# A helical minibinder against cytochrome C

The starting design is a 90-residue minibinder that lays two helices across a largely helical face of cytochrome C from Candidatus Accumulibacter.

Target sequence: MKFLAVSLHSHSQIRQWMNRCGWRYPWLVGLLLSGAAMAQDQRQLVTLPPPAQEVLRQEMLDNLLVINEILTLVGGGKLKDAGNLAEQKLGLSAQGKHRDKPFDARPGPHMPTAMHALAIDGHRAASEFAKAAQTGNRERTMALLPNLTSACVSCHFSYRSR

Starting binder: QSESLQDIAETFSEQLEEFRAKYAAMRAQLAAASSSSSSSSSSSAERERILDEYEDEMDEDWFEPLLTLNQSLRRYVRSSRHHHHHHHHQ

Modelled complex:
């Protein structure tokens, strides 16, 4: 009982346990598969006003499309264009893009403080990338490239929204 | 040997096309639910169901590509540094 509870926290741990024990104890594997189906999502559900939730959904898609375009521009050697796009759409200059919307349609003010801080970190990382790219510093631009997505990954490990 | 930045971008672009399609489908379902409902509480329940299904699909189809992209970019940068350092020091 105790080792089963400890082992059931991730898909890879469940698969490893099944591989080691499944060929000797098939009936135990059946019970564990049933238990694994009851695992719960540990991320914090974030509830925003409905207009802000829709703005956030669209903004998340738009940001991914922008990141993909930045990758294409960098791959084509167009560092200044990549930097300009990053600052305009993702950087600190992109903050306040919803200021002409009603308050209940602005995602940022309704986020938990820690989630909002991750969003601000994302804007800062994009501005640091943009500065390097606009200057033409290829080595630093490449070193900062993964940071465009780091805040996205961090937020999605901790939060979910509808 | 290593995946080029253009290969990484192309793979991610293909995954984004799938996500765009799922987002468009969710919006279409919400629009259809609004036009067919005559009760505000019935309409609210249907919107919640559609959004619950959308959230389930987003978790599996959205976050995994994002994590994969982050990891691919980190690997790409590490590979570029090793190649640059070898040429510079030799």
């Amino acid at each position: 009982m105790k080792f089963l509870a400890v082992s059931l926290h991730s898909h890879s741990q469940i698969r490893q346990w099944m591989n080691r024990c499944g060929w000797r104890y098939p009936w135990l594997v059946g019970l564990l598969l049933s238990g694994a189906a009851m695992a719960q999502d540990q991320r914090q559900l974030v509830t925003l006003p409905p207009p802000a939730q829709e703005v956030l959904r669209q903004e998340m898609l738009d940001n991914l499309l922008v990141i993909n375009e930045i990758l294409t521009l960098v791959g084509g050697g167009k560092l200044k264009d990549a930097g300009n796009l990053a600052e305009q759409k993702l950087g600190l200059s992109a903050q306040g893009k919803h200021r002409d919307k009603p308050f209940d349609a602005r995602p940022g003010p309704h986020m938990p403080t820690a989630m909002h801080a991750l969003a601000i970190d994302g804007h800062r990382a994009a501005s640091e990338f943009a500065k390097a790219a606009q200057t033409g510093n290829r080595e630093r631009t490449m070193a900062l490239l993964p940071n465009l997505t780091s805040a996205c990954v961090s937020c999605h490990f901790s939060y979910r929204s509808r | 040997q290593s995946e080029s930045l253009q290969d990484i971008a192309e793979t991610f672009s293909e995954q984004l096309e799938e996500f765009r399609a799922k987002y468009a489908a969710m919006r279409a379902q919400l629009a259809a639910a609004s036009s067919s409902s005559s009760s505000s509480s019935s309409s609210s329940a249907e919107r919640e169901r559609i959004l619950d299904e959308y959230e389930d699909e987003m978790d599996e189809d959205w976050f995994e590509p994002l994590l994969t992209l982050n990891q691919s970019l980190r690997r790409y940068v590490r590979s570029s540094r090793h190649h640059h350092h070898h040429h510079h020091h030799q």

The binder's first helix follows the target's Leu61, Leu64, Leu65 and Leu71. Its second covers the target from Met142 to Phe157 and forms salt bridges with target Arg43 and Arg162. Every structure and binding verdict here comes from prediction rather than measurement.

Each mutant carries replacements in the binder and is compared with the baseline, the best design so far.

## Along the second helix

How would E48D/R74E change the interaction with the target? It is predicted to change little. The shorter Asp48 gives up the salt bridge to target Arg162, while Glu74 stays against target Pro146 but loses the hydrogen bond to Ser150. Neither polar link appears essential, and the baseline stays.

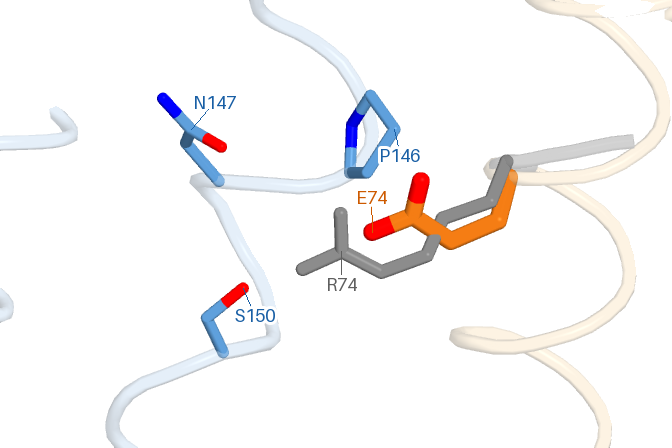
R74E is shown near target Pro146, Asn147 and Ser150, with the old side chain gray, the new one orange and target residues blue. Here and below, any dashes link polar atoms that lie close in one sampled model; a bond that most other predictions lack is treated as absent in the text.

Is D59S/N70D better, worse or a tie? A predicted tie, so it is not kept. Ser59 only grazes target Arg43, where aspartate made a salt bridge. Asp70 still hydrogen-bonds to target Thr149 but, lacking asparagine's amide donor, loses the bond to the Pro146 backbone.

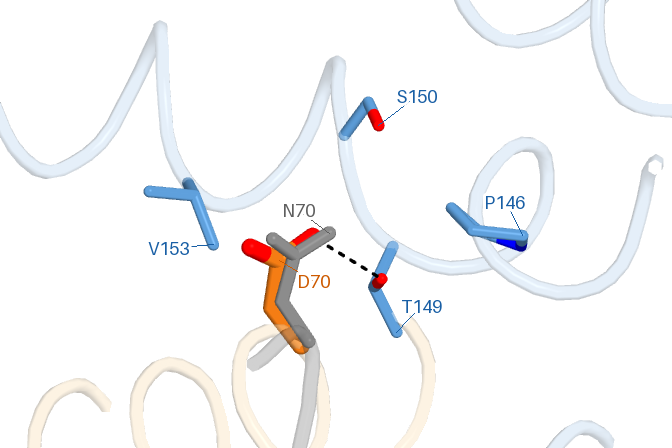
N70D is shown with target Pro146, Thr149, Ser150 and Val153.

What does L69Q/R74I do to recognition of the target? Predicted recognition suffers greatly. In the baseline, Leu69 rests on target Thr149, and Arg74 meets target Pro146 and Ser150. The mutant cannot be placed reliably, so its contacts are unknown. Polar glutamine may suit position 69 poorly, but either replacement could be responsible.

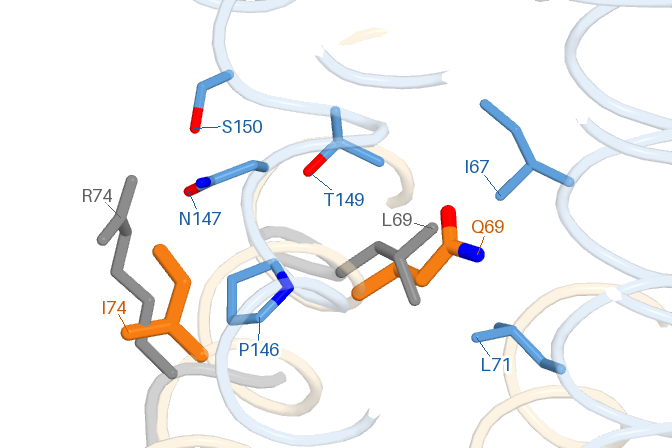
L69Q/R74I is laid onto the baseline's pose, near target Leu71, Pro146, Thr149 and Ser150.

## The leucine-rich face and its surroundings

Does L5I/R20L leave binding intact? Yes, predicted binding is essentially untouched, and the baseline stays. Leu5 sits against target Val74 and Leu145, which Ile5 merely brushes. Leu20 keeps arginine's contact with target Leu65 but not Leu61. The pose shifts, and new contacts, including binder Leu67 with target Phe157, may compensate.

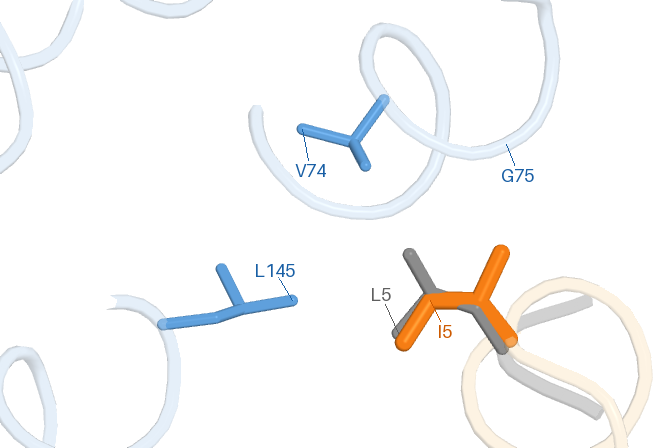
L5I is shown with target Val74, Gly75 and Leu145, the old binder laid onto the new pose.

How would R20A/V77L alter the interaction? It is expected to weaken it. Ala20 no longer reaches target Leu65, and Leu77 keeps target Met142 and Ala143 but leaves Pro146. Binder Asn70 also loses target Val153, so thinner packing on both helices is a plausible cause.

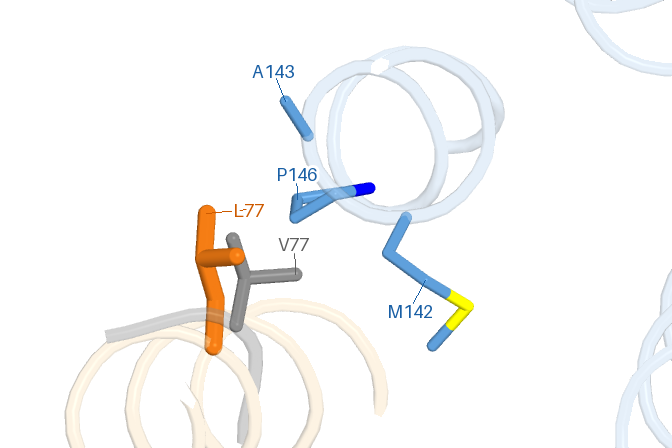
V77L is shown with target Met142, Ala143 and Pro146.

Would you call A9M/F63Y better, worse or tied? The prediction is a tie, and neither replacement is kept. Met9 meets target Leu71 as alanine did. Tyr63 stays on target His156 and trades Phe157 for Val153. The pose shifts and binder Leu5 loses its contacts, so the added bulk seems to rearrange packing without improving it.

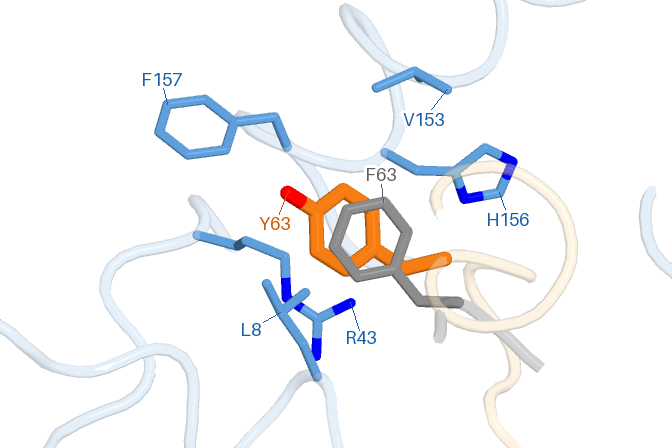
F63Y is shown with target Val153, His156 and Phe157.

How well does the binder recognise its target after L16I/L69E? Less well, by prediction. Ile16 keeps leucine's target partners, Leu64, Leu65 and Asn68, whereas Glu69 loses target Thr149 and finds no lasting substitute. Suspicion falls on putting a charge at a packing position, though that replacement is not tested alone.

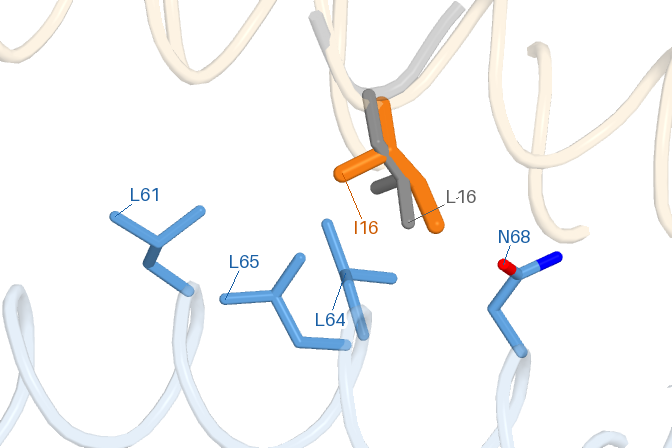
L16I is shown with target Leu61, Leu64, Leu65 and Asn68.

Is binding preserved with F12W/R74I? No, predicted binding is impaired. Phe12 lies against target Leu64 and Asn68, but Trp12 only skims Asn68 in a shifted pose, suggesting that the larger ring fits poorly. Ile74 keeps target Pro146 but cannot supply arginine's hydrogen bond to Ser150.

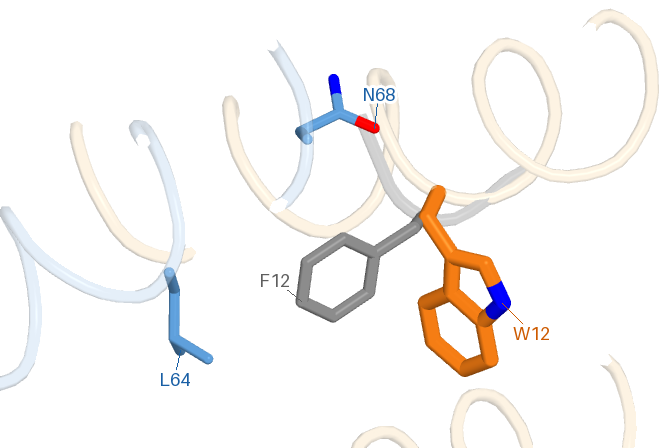
F12W is shown with target Leu64 and Asn68.

What would A9S/E55R do to the interaction? It would weaken it, according to the model. Ser9 retains the contact with target Leu71. Glu55 lies against target Arg162, whereas Arg55 brings a positive charge close to target Arg57 and probably repels it. Binder Tyr23 also loses its hydrogen bond to target Gln58.

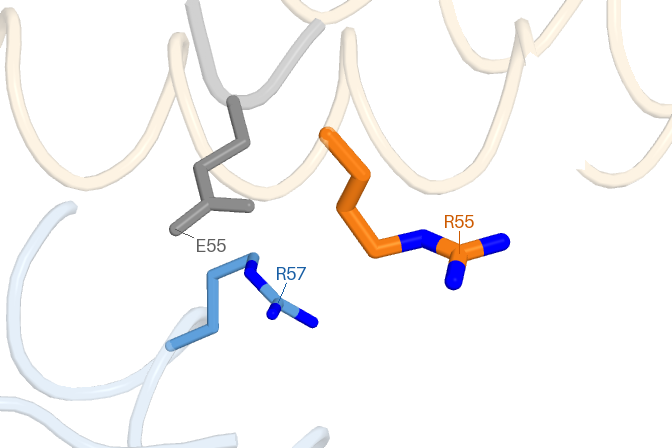
E55R is shown with target Arg57, the old binder laid onto the new pose.

## Around target Leu71 and Thr149

Does L5F/N70H come out better, worse or level? Better in the prediction, and it becomes the baseline. Phe5 keeps target Val74 and Leu145 and adds Leu71, Gly75 and Met142, spanning a hydrophobic patch between target helices. His70 preserves asparagine's hydrogen bonds to target Thr149 and the Pro146 backbone, while lying against both residues, Ser150 and Val153. Broader packing by the rings probably outweighs hydrogen bonds lost elsewhere, though their shares cannot be separated.

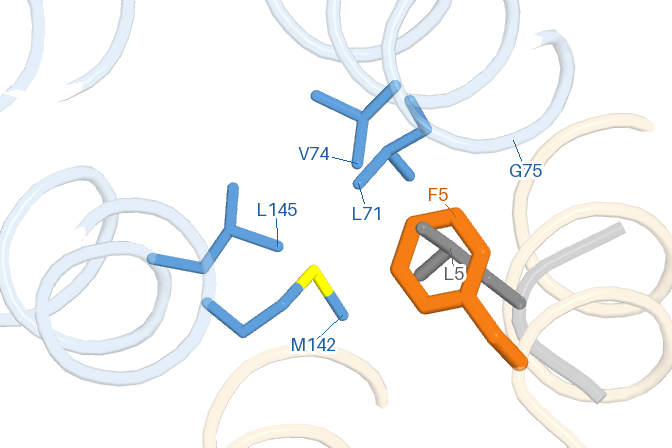
L5F is shown with target Leu71, Val74, Gly75, Met142 and Leu145.

What effect does L69M/Y76P have on recognition? Modelled recognition suffers. In this baseline Leu69 touches target Leu71 and Thr149, and Met69 keeps only the latter. Pro76 loses tyrosine's contact with target Met142 and, having no backbone amide hydrogen, may also disturb the binder's helix.

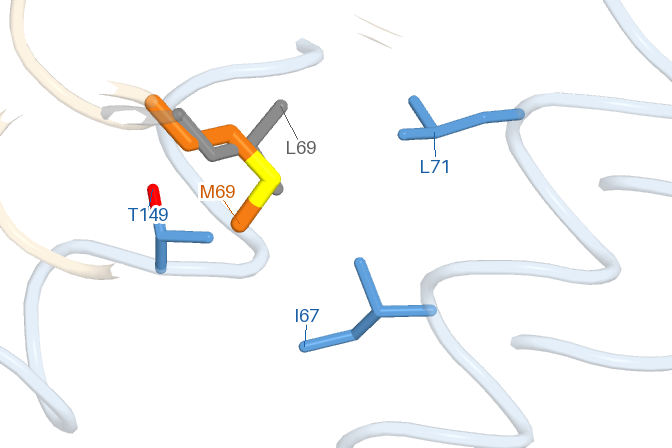
L69M is shown with target Ile67, Leu71 and Thr149.

Does binding hold up under F12L/S13A? No, it is predicted to weaken. Phe12 now touches target Leu64, Ile67, Asn68 and Leu71, and the smaller Leu12 misses both leucines. Position 13 only grazes target Asn68 as either serine or alanine, making the lost ring the likelier cause.

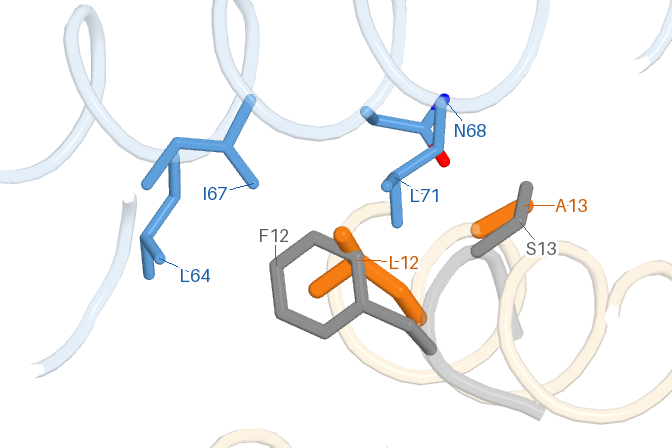
F12L/S13A is shown with target Leu64, Ile67, Asn68 and Leu71.

How would the interaction respond to F5A/L67I? It is predicted to weaken sharply. Of the broad target patch under Phe5, Ala5 reaches only Met142. Position 67 switches from target Val153 to Phe157. Uncovering the hydrophobic patch probably accounts for much of the loss.

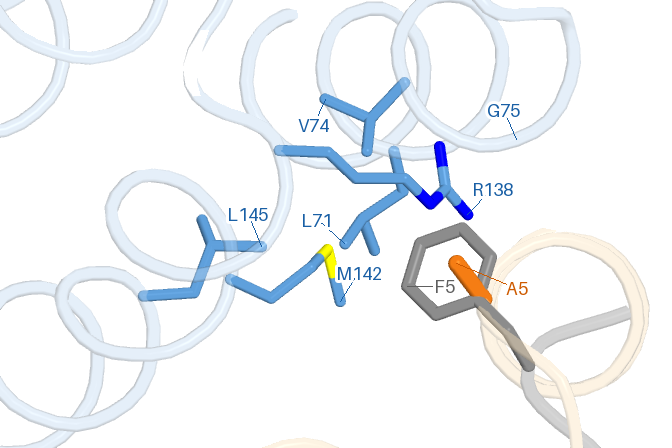
F5A is shown with target Leu71, Val74, Gly75, Met142 and Leu145.

## The middle of the interface

Where does F12A/L73I fall: better, worse or tied? Far worse, by prediction. Ile73 keeps leucine's contacts with target Leu145 and Pro146. Ala12, however, loses target Leu64 and Ile67 and scarcely reaches Asn68 and Leu71, and the pose shifts. This again suggests that phenylalanine helps seat the first helix.

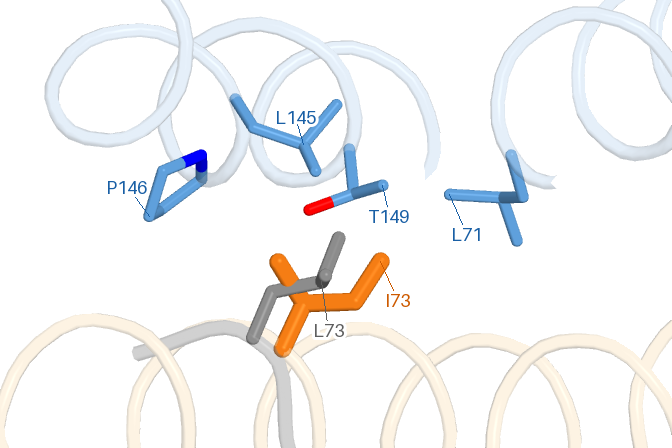
L73I is shown with target Leu71, Leu145, Pro146 and Thr149.

How does F19Y/L66T affect recognition? Predicted recognition improves, and both replacements are kept. Tyr19 meets target Leu61 as phenylalanine did, while Thr66 only brushes target Leu64, Thr149, Cys152 and Val153, against which leucine was packed. These local contacts do not explain the gain. The shifted pose may: binder Trp62 reaches target Cys152, and binder Glu55 and Asp56 form salt bridges with target Arg57 and Arg162 respectively, although other salt bridges are lost.

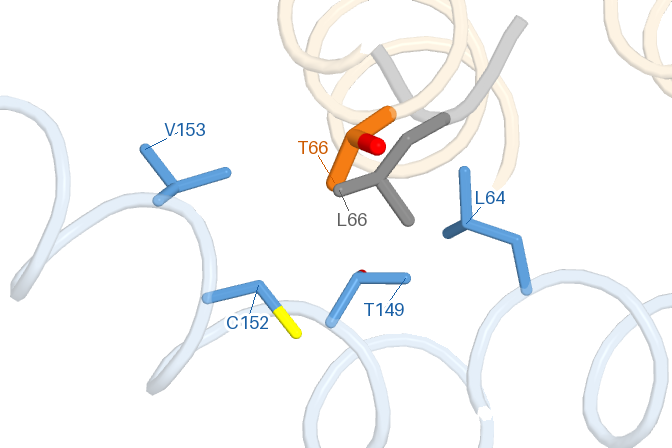
L66T is shown with target Leu64, Thr149, Cys152 and Val153.

## The whole interface

The best design overall carries L5F/F19Y/L66T/N70H. Its interface is modelled with confidence, and it is predicted to bind better than the starting design.

Final binder: QSESFQDIAETFSEQLEEYRAKYAAMRAQLAAASSSSSSSSSSSAERERILDEYEDEMDEDWFEPTLTLHQSLRRYVRSSRHHHHHHHHQ

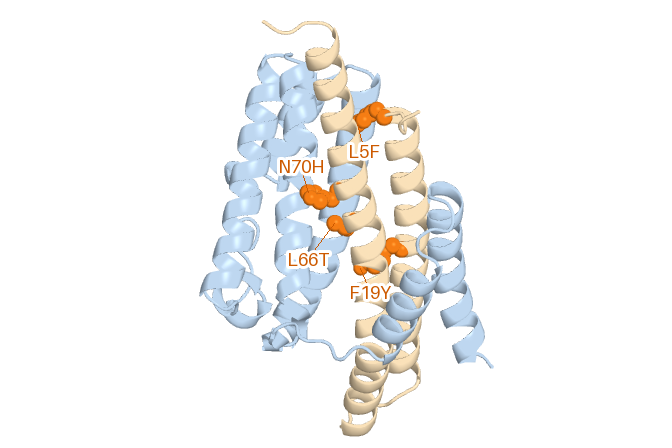
The final complex is shown with the target pale blue, the binder pale orange and side chains that differ from the start as orange spheres.

On the binder's first helix, the predictions favor phenylalanine at position 5, spanning the target patch from Leu71 to Leu145, and at position 12, beside target Leu64 and Asn68. On the second, they favor leucine at 69 and a side chain at 70 that both packs and hydrogen-bonds, as histidine does. Tyrosine at 19 and the smaller threonine at 66 are favored as a pair. Binder Tyr23, Trp62 and Phe63 supply further aromatic contacts, while acidic residues at 55, 56 and 59 complement the target's arginines, though the charge at 59 appears dispensable.

Because the replacements come in pairs, each single-position preference is an inference. With that caution, the predictions argue against alanine at binder position 5, a smaller or larger side chain at 12, a polar or charged one at 69, a positive charge at 55 and proline within the second helix.